The surface this antibody covers on its target, a DUF1652 domain-containing protein from Pseudomonas, has two main parts. One is a strand with backbone groups free for hydrogen bonding, entered from a short loop. Beside it lies a helix that offers leucines, a glycine and several acidic and polar side chains.

Target sequence: MFLSALELRNIIESSFLPKRCQCTLTPELSMTVKVFGDHQTDQVDLLVSGIDASHLNGCREINDLIAGLRSDLAQQTSAHHYAPRSKAG

Starting antibody Fv: VH: QVQLLESGGGLVQPGRSLRLSCAASGFTISKYAMHWVRQPPGKGLEWVSGSDWDGSVIVYADSVKGRFTISRDSAKNSLHLQMNSLRVEDTALYYCAKMPWPSGYGPVIRRDEFIWGQGTMVTVSS VL: AIRMTQSPSSLSASVGDRVTITCRASQSVYEVLNWYQQKPGKAPNLLIYAASSLESGVPSRFSGSGSGTDFTLTISSLQPEDFATYYCQQLYDGPYTFGGGTKVEIK

Predicted starting complex, target first:
Amino acid sequence: MFLSALELRNIIESSFLPKRCQCTLTPELSMTVKVFGDHQTDQVDLLVSGIDASHLNGCREINDLIAGLRSDLAQQTSAHHYAPRSKAG
Amino acid sequence: QVQLLESGGGLVQPGRSLRLSCAASGFTISKYAMHWVRQPPGKGLEWVSGSDWDGSVIVYADSVKGRFTISRDSAKNSLHLQMNSLRVEDTALYYCAKMPWPSGYGPVIRRDEFIWGQGTMVTVSS
Amino acid sequence: AIRMTQSPSSLSASVGDRVTITCRASQSVYEVLNWYQQKPGKAPNLLIYAASSLESGVPSRFSGSGSGTDFTLTISSLQPEDFATYYCQQLYDGPYTFGGGTKVEIK
Repeated sequence: MFLSALELRNIIESSFLPKRCQCTLTPELSMTVKVFGDHQTDQVDLLVSGIDASHLNGCREINDLIAGLRSDLAQQTSAHHYAPRSKAG
Repeated sequence: QVQLLESGGGLVQPGRSLRLSCAASGFTISKYAMHWVRQPPGKGLEWVSGSDWDGSVIVYADSVKGRFTISRDSAKNSLHLQMNSLRVEDTALYYCAKMPWPSGYGPVIRRDEFIWGQGTMVTVSS
Repeated sequence: AIRMTQSPSSLSASVGDRVTITCRASQSVYEVLNWYQQKPGKAPNLLIYAASSLESGVPSRFSGSGSGTDFTLTISSLQPEDFATYYCQQLYDGPYTFGGGTKVEIK
């Protein structure tokens, strides 16, 4: 039971109502989620980029993502393991 | 209300050491990623080092790796930069900053997550 | 490291002019990019975060646009207090590199 890109975006975007949320997906299945502030502002409360959407093929995976994004929105101090890469540019 | 205040800068000879401190007020640093950014006189901004909220992941710019050590003191609500084997090219105004760190899902930016100190000057000269 | 190329490095403009500053990343940083204003002797002040969101208290004449590798800061009608140096910074992957800066000077 695969979801279309449109269905996945609708699920993610609906999960933040009444806040406005924009979810975009690249052909490489890289997802960006923006959650906006109150009062129909263009001011962003949360931006998360580089989300790997290739593994979002079930309710559990999607619910785990939504919970993680809500945690990011609340600025909770959960463990994270992303380490920036150093490279000469 | 919310402030970062750097201290510990000064004039030192090449090869010597300095320790910078950054006191935070109005928020608890143990909840946030913290960074050092420097600016040589008349030049642009250069990122130096960063630490995630609990210090478990620390990254350095290549130019300072092995010589500088970032650390936290949660009891004093402060960030520190130990600078060893100083070189003339380390001469700069050193800023302490609160900035985002990637989450488990990727790079993140949130509203109201950016605070800069006023800087402390380090001059390395013989 | 992701290299940020800012242009122009300096420009001269008059009060009331429209000013455009560009920033190009060596690889996609998506929208994870900030713009700062810095006046001599002061710390940088955040103007724009997440490519296009205005920081609180920033005048609406400032706007940011772009995603991926190409970004633009626009000042729609330059004011006397806008003569400063402007920096972009990517926060996508560490080290969190800055552009070289754009100095906006009085013509």

Numbering runs sequentially along each chain. Binder residues are marked VH or VL, and unmarked ones belong to the target. All structures and outcomes here are predictions from a model, and none has been checked by experiment. Each design makes one swap in the incumbent, the best design so far.

## Design 1: VH Pro107

Problem: In CDR-H3, VH Pro107 forms a backbone-to-backbone hydrogen bond with Ser49 on the target's strand. What follows from swapping VH proline 107 to isoleucine?

Solution: Predicted affinity decreases, and the incumbent stays. The Ser49 bond survives, but the binder shifts, losing contacts from VH Pro102 to Tyr82, VH Ser103 to Asp72 and VH Tyr105 to Asp64. Proline's ring probably helps hold the loop's shape.

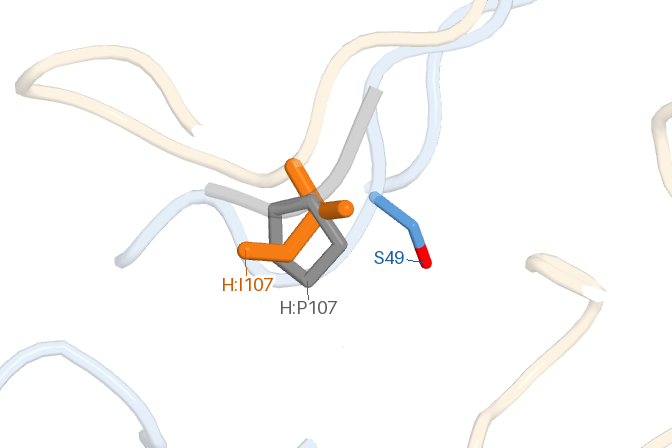
VH proline 107 to isoleucine beside Ser49, with the old side chain gray, the new one orange and the target blue. Dashes in these pictures mark polar contacts in a single prediction; the text goes by what most predictions agree on, which may be fewer bonds.

## Design 2: VH Trp53

Problem: VH Trp53, in CDR-H2, rests against Thr77. How does swapping VH tryptophan 53 to lysine fare?

Solution: Predicted binding is about the same, so the swap is not kept. Lysine only grazes Gln75, the pose moves, and VH Pro102 leaves Tyr82. The aromatic ring seems to contribute little here.

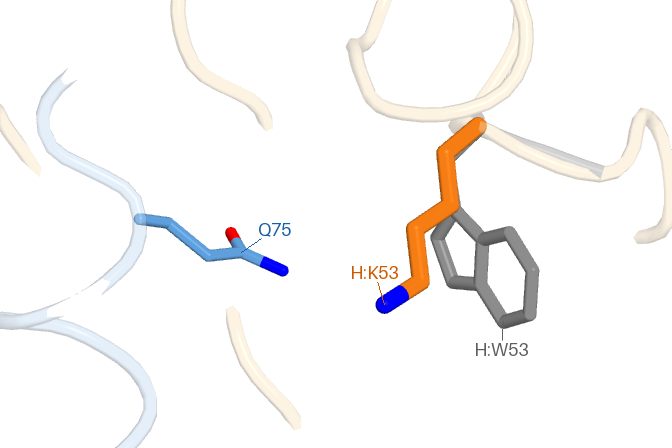
VH tryptophan 53 to lysine near Gln75, with the old binder laid onto the new pose.

## Design 3: VH Ile109

Problem: The backbone of VH Ile109, in CDR-H3, pairs with that of Leu47. What happens on swapping VH isoleucine 109 to aspartate?

Solution: Predicted binding is far weaker, and isoleucine stays. The binder can no longer be placed reliably. A likely cause is the cost of burying a negative charge beside hydrophobic Leu47 and near acidic Asp45.

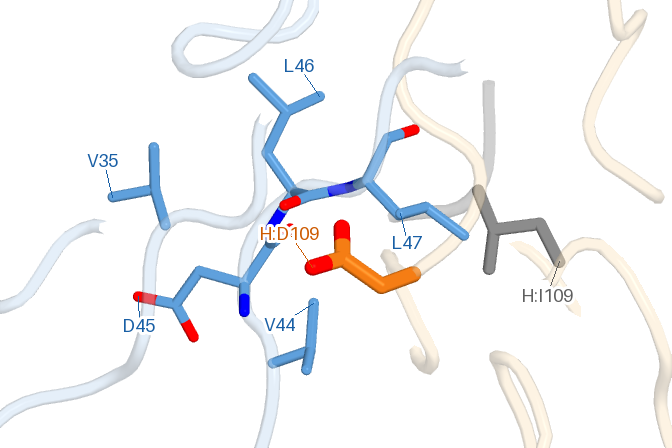
VH isoleucine 109 to aspartate, laid onto the earlier pose beside Val35 and Val44 through Leu47.

## Design 4: VH Val108

Problem: VH Val108 lies against Val48 on the strand. What does swapping VH valine 108 to threonine do?

Solution: Predicted affinity increases, and this design becomes the incumbent. Threonine keeps the Val48 contact, so the contacts alone do not explain the gain. It retains valine's branched shape while adding a hydroxyl, which may suit a partly exposed site.

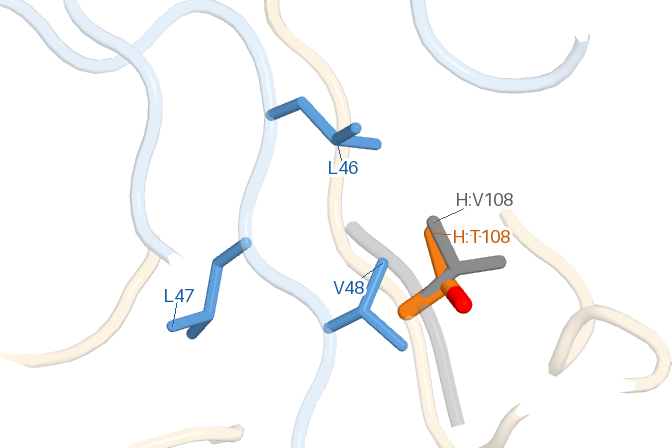
VH valine 108 to threonine beside Leu46, Leu47 and Val48.

## Design 5: VH Pro107

Problem: With VH Thr108 next door, VH Pro107 bonds to the Ser49 backbone and also touches Tyr82. What does swapping VH proline 107 to isoleucine do here?

Solution: The swap is predicted to weaken binding greatly and is dropped. The Ser49 bond persists in a shifted pose, and VH Thr108 reaches Asp72, but the Tyr82 contact and the bond from VH Tyr105 to Asp64 disappear. Lost loop rigidity is again plausible.

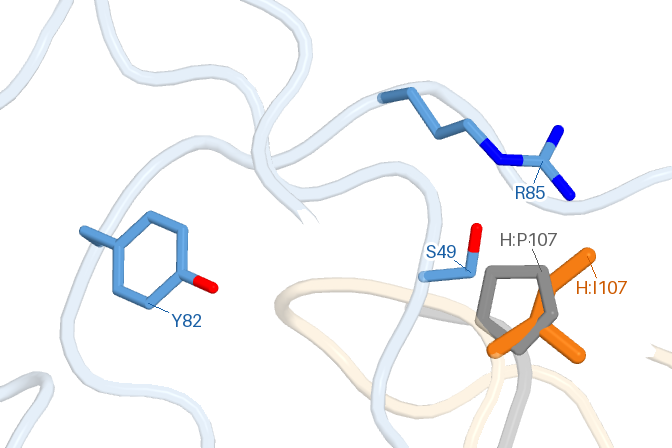
VH proline 107 to isoleucine with Ser49, Tyr82 and Arg85.

## Design 6: VH Gly106

Problem: VH Gly106, in CDR-H3, makes only glancing contact with Val48, Ser49 and Tyr82. What comes of swapping VH glycine 106 to valine?

Solution: Predicted affinity decreases sharply, leaving the incumbent in place. No dependable pose emerges. Glycine fits tight spaces and adopts backbone angles that branched residues resist, and either property could matter here.

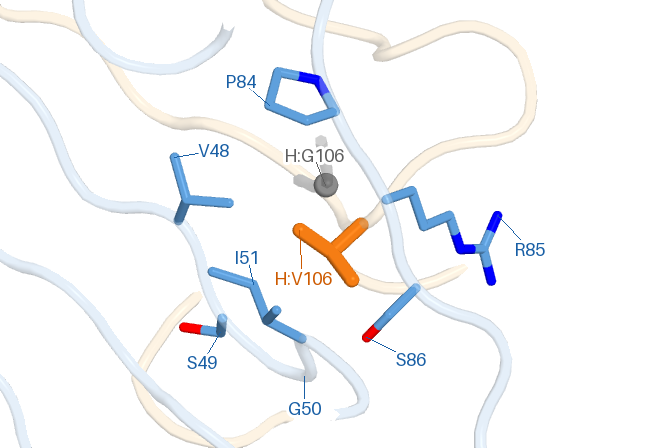
VH glycine 106 to valine near Val48 through Ile51 and Pro84 through Ser86.

## Design 7: VH Arg110

Problem: VH Arg110, in CDR-H3, lies against Leu46 and Gln75 and hydrogen-bonds to the Asp72 backbone. How does swapping VH arginine 110 to threonine turn out?

Solution: Predicted binding is much weaker, so arginine remains. The model finds no convincing placement for the variant. Arginine touches both strand and helix, and threonine is probably too short to bridge them, besides lacking a charge to complement Asp72.

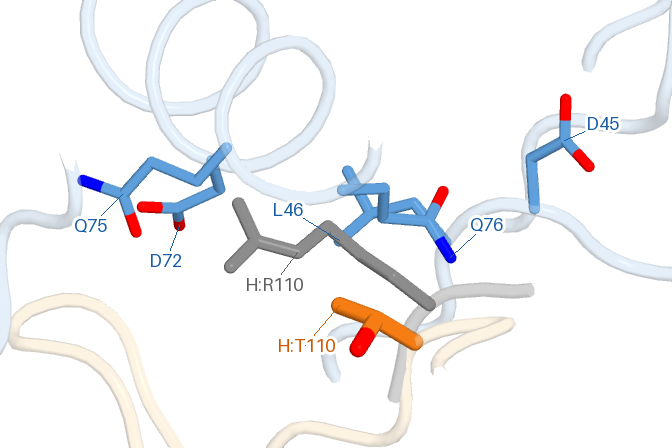
VH arginine 110 to threonine among Asp45, Leu46, Asp72, Gln75 and Gln76.

## Design 8: VH Arg111

Problem: Next along the loop, VH Arg111 contacts Gln43 and Asp45, while its backbone bonds to Gln75 and the Asp45 backbone. What is the effect of swapping VH arginine 111 to leucine?

Solution: Predicted affinity decreases steeply, and the swap is discarded. The pose becomes uncertain. Leucine could offer the same backbone bonds, which suggests that arginine's long, charged side chain matters on this polar, acidic patch.

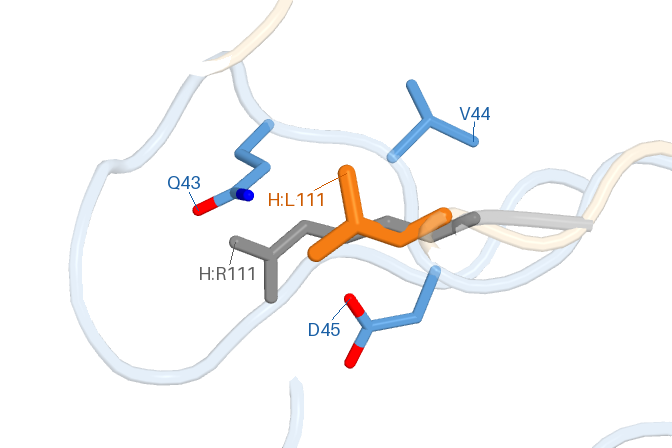
VH arginine 111 to leucine beside Gln43, Val44 and Asp45.

## Design 9: VH Trp53

Problem: In the incumbent carrying VH Thr108, VH Trp53 touches both Thr77 and His81. What results from swapping VH tryptophan 53 to lysine?

Solution: Predicted binding is stronger, and VH Lys53 joins the incumbent. Lysine itself just brushes Gln75, but the binder moves and VH Ile109 settles against Leu47. Removing the bulky ring may let CDR-H3 sit better on the strand. The same swap is neutral in design 2, so its value appears to depend on VH Thr108.

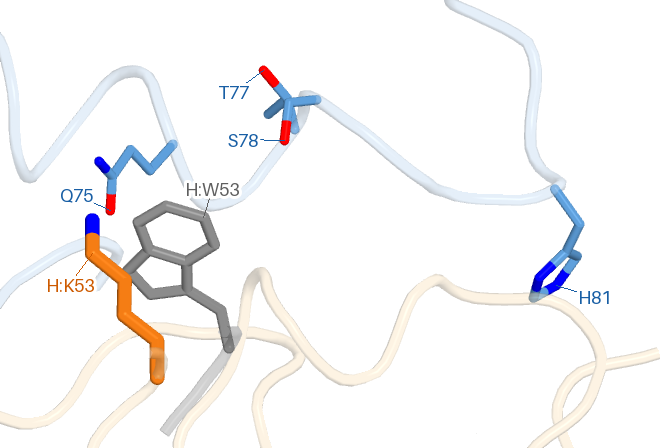
VH tryptophan 53 to lysine with Gln75, Thr77, Ser78 and His81.

## Design 10: VH Pro107

Problem: With VH Lys53 in place, VH Pro107 still pairs with the Ser49 backbone. How does swapping VH proline 107 to isoleucine play out?

Solution: Predicted binding is far weaker, and proline is retained. Isoleucine keeps the bond and adds packing against Ser49, but the pose changes, breaking bonds from VL Ser53 to Val44 and VL Leu54 to Gln43. An extra local contact apparently cannot repay the wider disturbance.

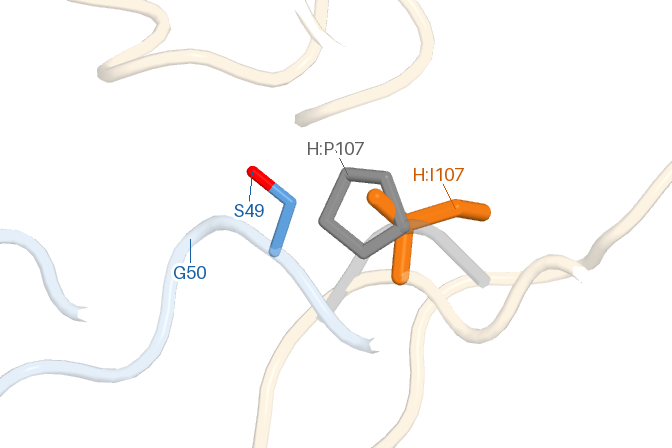
VH proline 107 to isoleucine beside Ser49 and Gly50.

## Design 11: VH Thr108

Problem: VH Thr108 sits against Val48. What should we expect from swapping VH threonine 108 to serine, which removes a methyl group?

Solution: Predicted affinity decreases, so threonine stays. Serine still touches Val48, and new contacts form with Thr77, Tyr82 and Arg85, but VH Ile109 loses its packing against Leu47. Since threonine outperforms both valine and serine, the site seems to favor a branch and a hydroxyl together.

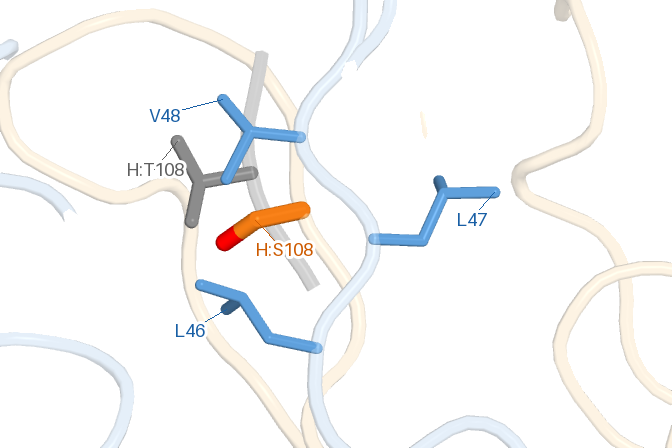
VH threonine 108 to serine beside Leu46, Leu47 and Val48.

## Design 12: VH Arg111

Problem: VH Arg111 now forms a salt bridge with Asp45, alongside packing against Gln43 and Asp45 and backbone bonds to Asp45 and Gln76. What happens on swapping VH arginine 111 to tyrosine?

Solution: The swap is predicted to weaken binding severely and is set aside. No trustworthy pose is found. Tyrosine is large and can hydrogen-bond, but its rigid, neutral ring is probably no substitute for a flexible cation beside Asp45.

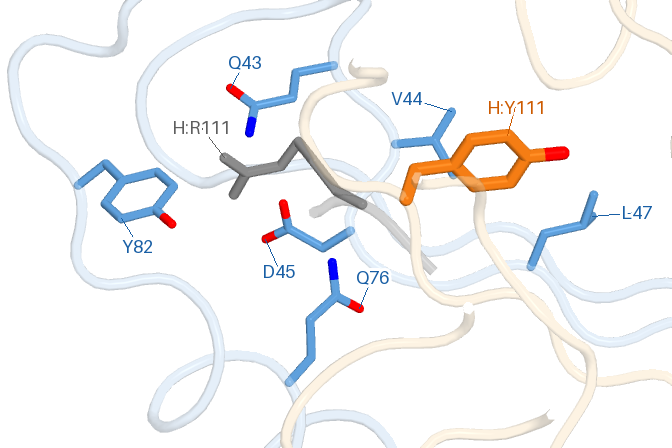
VH arginine 111 to tyrosine with Gln43 through Asp45, Leu47, Gln76 and Tyr82.

## Design 13: VH Gly106

Problem: VH Gly106 lightly brushes Val48 and Ser49. Where does swapping VH glycine 106 to isoleucine lead?

Solution: Predicted affinity decreases greatly, and glycine stays. The model cannot settle on a bound arrangement. As with valine, a branched side chain likely crowds the strand or distorts the loop, outweighing any hydrophobic gain.

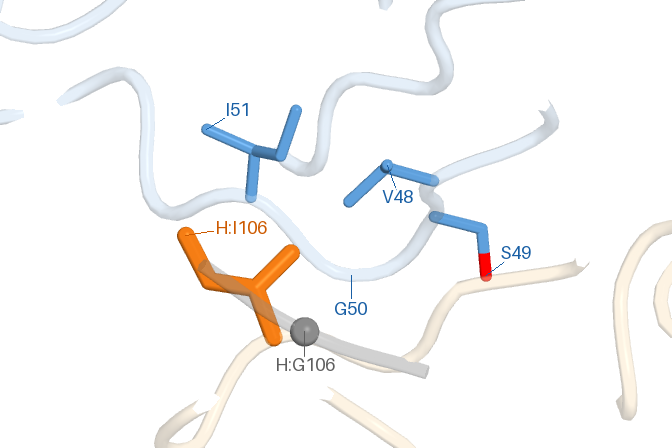
VH glycine 106 to isoleucine, laid onto the earlier pose beside Val48 through Ile51.

## Design 14: VH Arg111

Problem: VH Arg111 holds Asp45 through both backbone and charge, and also contacts Gln43 and Gln76. How does swapping VH arginine 111 to asparagine fare?

Solution: Predicted binding is much weaker, and the incumbent stands. In a shifted pose, asparagine only skims Gln43, Val44, Asp45 and Gln76, and VL Leu54 loses its bond to Gln43. Aliphatic, aromatic and small polar replacements all fall short, pointing to a need for reach combined with positive charge.

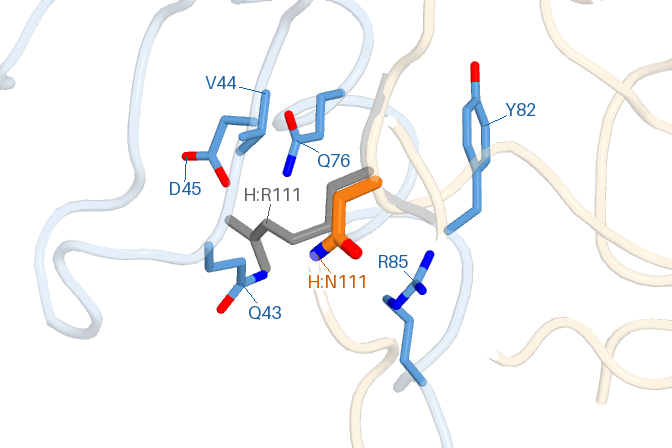
VH arginine 111 to asparagine with Gln43 through Asp45, Gln76, Tyr82 and Arg85.

## Design 15: VL Ser56

Problem: VL Ser56, in CDR-L2, is just within reach of Gln43 in the target's loop. What does swapping VL serine 56 to threonine do?

Solution: Predicted affinity is essentially unchanged, and serine is kept. The pose moves and threonine hydrogen-bonds to Gln43. Such a bond may bring little net benefit if it merely replaces bonds to water.

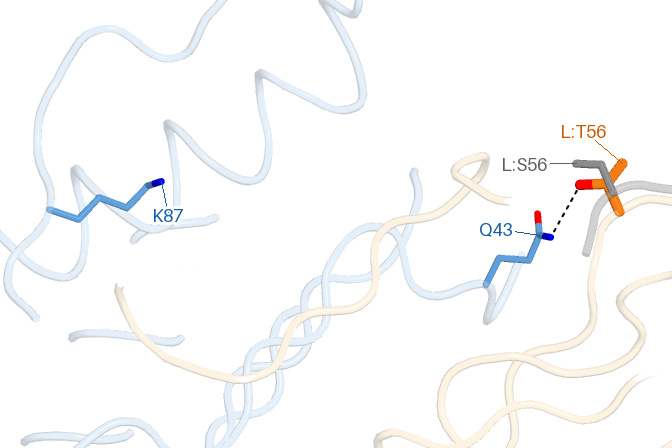
VL serine 56 to threonine near Gln43 and Lys87.

## Design 16: VL Tyr30

Problem: VL Tyr30, in CDR-L1, leans on the target's Ser30 and hydrogen-bonds to it. What follows from swapping VL tyrosine 30 to aspartate?

Solution: The swap is predicted to strengthen binding and enters the incumbent. Aspartate touches and hydrogen-bonds to Ser49 instead. As the binder shifts, the VH Lys31 backbone bonds to Gln75 and VL Ser56 to Gln43, though VH Ile109 loses its packing against Leu47. A short hydrogen-bond acceptor may fit beside the strand better than a large ring.

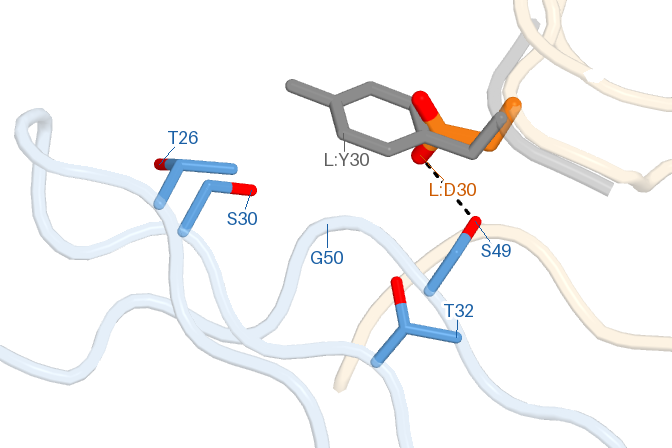
VL tyrosine 30 to aspartate with the target's Thr26, Ser30, Thr32, Ser49 and Gly50.

## Design 17: VH Tyr105

Problem: VH Tyr105, in CDR-H3, lies over Leu65 and Gly68 on the helix. What comes of swapping VH tyrosine 105 to glycine?

Solution: Predicted affinity decreases sharply, so tyrosine remains. Glycine makes no lasting target contact. VH Ser103 gains a bond to Asp72 and VH Pro107 presses against Ser49, while VL Ser56 releases Gln43. The ring probably fills the shallow hollow over Gly68, burying surface that the new contacts cannot replace.

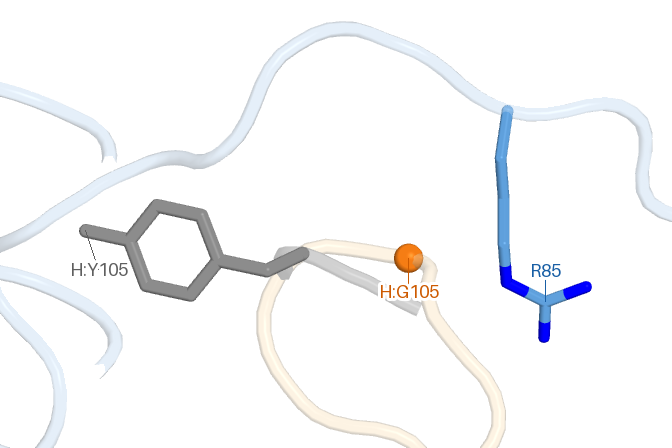
VH tyrosine 105 to glycine near Arg85, with the old binder laid onto the new pose.

## Design 18: VH Pro107

Problem: VH Pro107 keeps its backbone bond to Ser49, which VL Asp30 now also contacts. What does swapping VH proline 107 to isoleucine do in this setting?

Solution: Predicted binding is far weaker, and the swap is dropped. The Ser49 bond holds, but the pose shifts: VH Tyr105 gains contact with Val48 and bonds to Gly68 and Asp72, while VH Lys31 loses Gln75. These contacts do not explain so large a loss, but the pose moves in every background tried, suggesting that proline sets the loop's geometry.

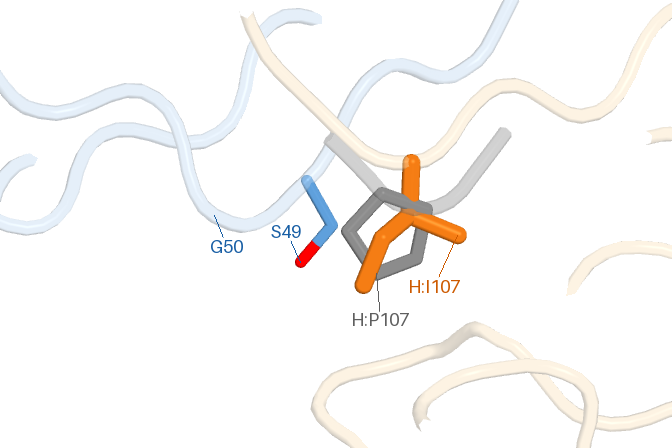
VH proline 107 to isoleucine next to Ser49 and Gly50.

## What the target wants

The best design is design 16: VH: QVQLLESGGGLVQPGRSLRLSCAASGFTISKYAMHWVRQPPGKGLEWVSGSDKDGSVIVYADSVKGRFTISRDSAKNSLHLQMNSLRVEDTALYYCAKMPWPSGYGPTIRRDEFIWGQGTMVTVSS VL: AIRMTQSPSSLSASVGDRVTITCRASQSVDEVLNWYQQKPGKAPNLLIYAASSLESGVPSRFSGSGSGTDFTLTISSLQPEDFATYYCQQLYDGPYTFGGGTKVEIK

It carries VH valine 108 to threonine, VH tryptophan 53 to lysine and VL tyrosine 30 to aspartate. Its predicted binding is far stronger than that of the starting antibody, although the interface is modelled with only moderate confidence.

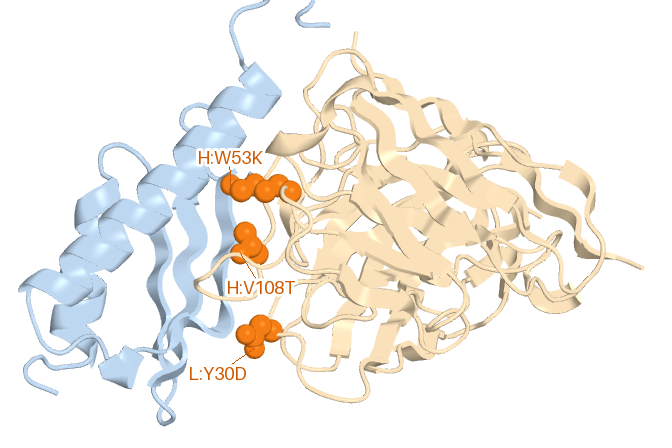
The whole final complex, with the target pale blue, the binder pale orange and the side chains that differ from the start as orange spheres.

The predictions favor a CDR-H3 that runs along the target's strand, pairing the backbones of VH Pro107, VH Ile109 and VH Arg111 with Ser49, Leu47 and Asp45. Side chains matter even where the bond is made by backbone. Glycine at VH 106 and proline at VH 107 appear to shape the loop, VH 108 does best with threonine's branch and hydroxyl, and VH 109 prefers hydrophobic isoleucine to an acid.

Around that core, the predictions favor a ring at VH 105 over Leu65 and Gly68, and long, positive side chains at VH 110 and VH 111, which form salt bridges with Asp72 and Asp45 in the final model. At the edges, lysine at VH 53 (once VH Thr108 is present) and aspartate at VL 30 are preferred to large aromatics. VL Glu31 pairs with Lys34, and VL Tyr49, VL Ser53 and VL Leu54 hold the loop around Gln43, though no swap tests these positions.

The changes to avoid, by these predictions, are branched side chains at VH 106 or VH 107, a negative charge at VH 109, and removal of the VH Tyr105 ring or either arginine.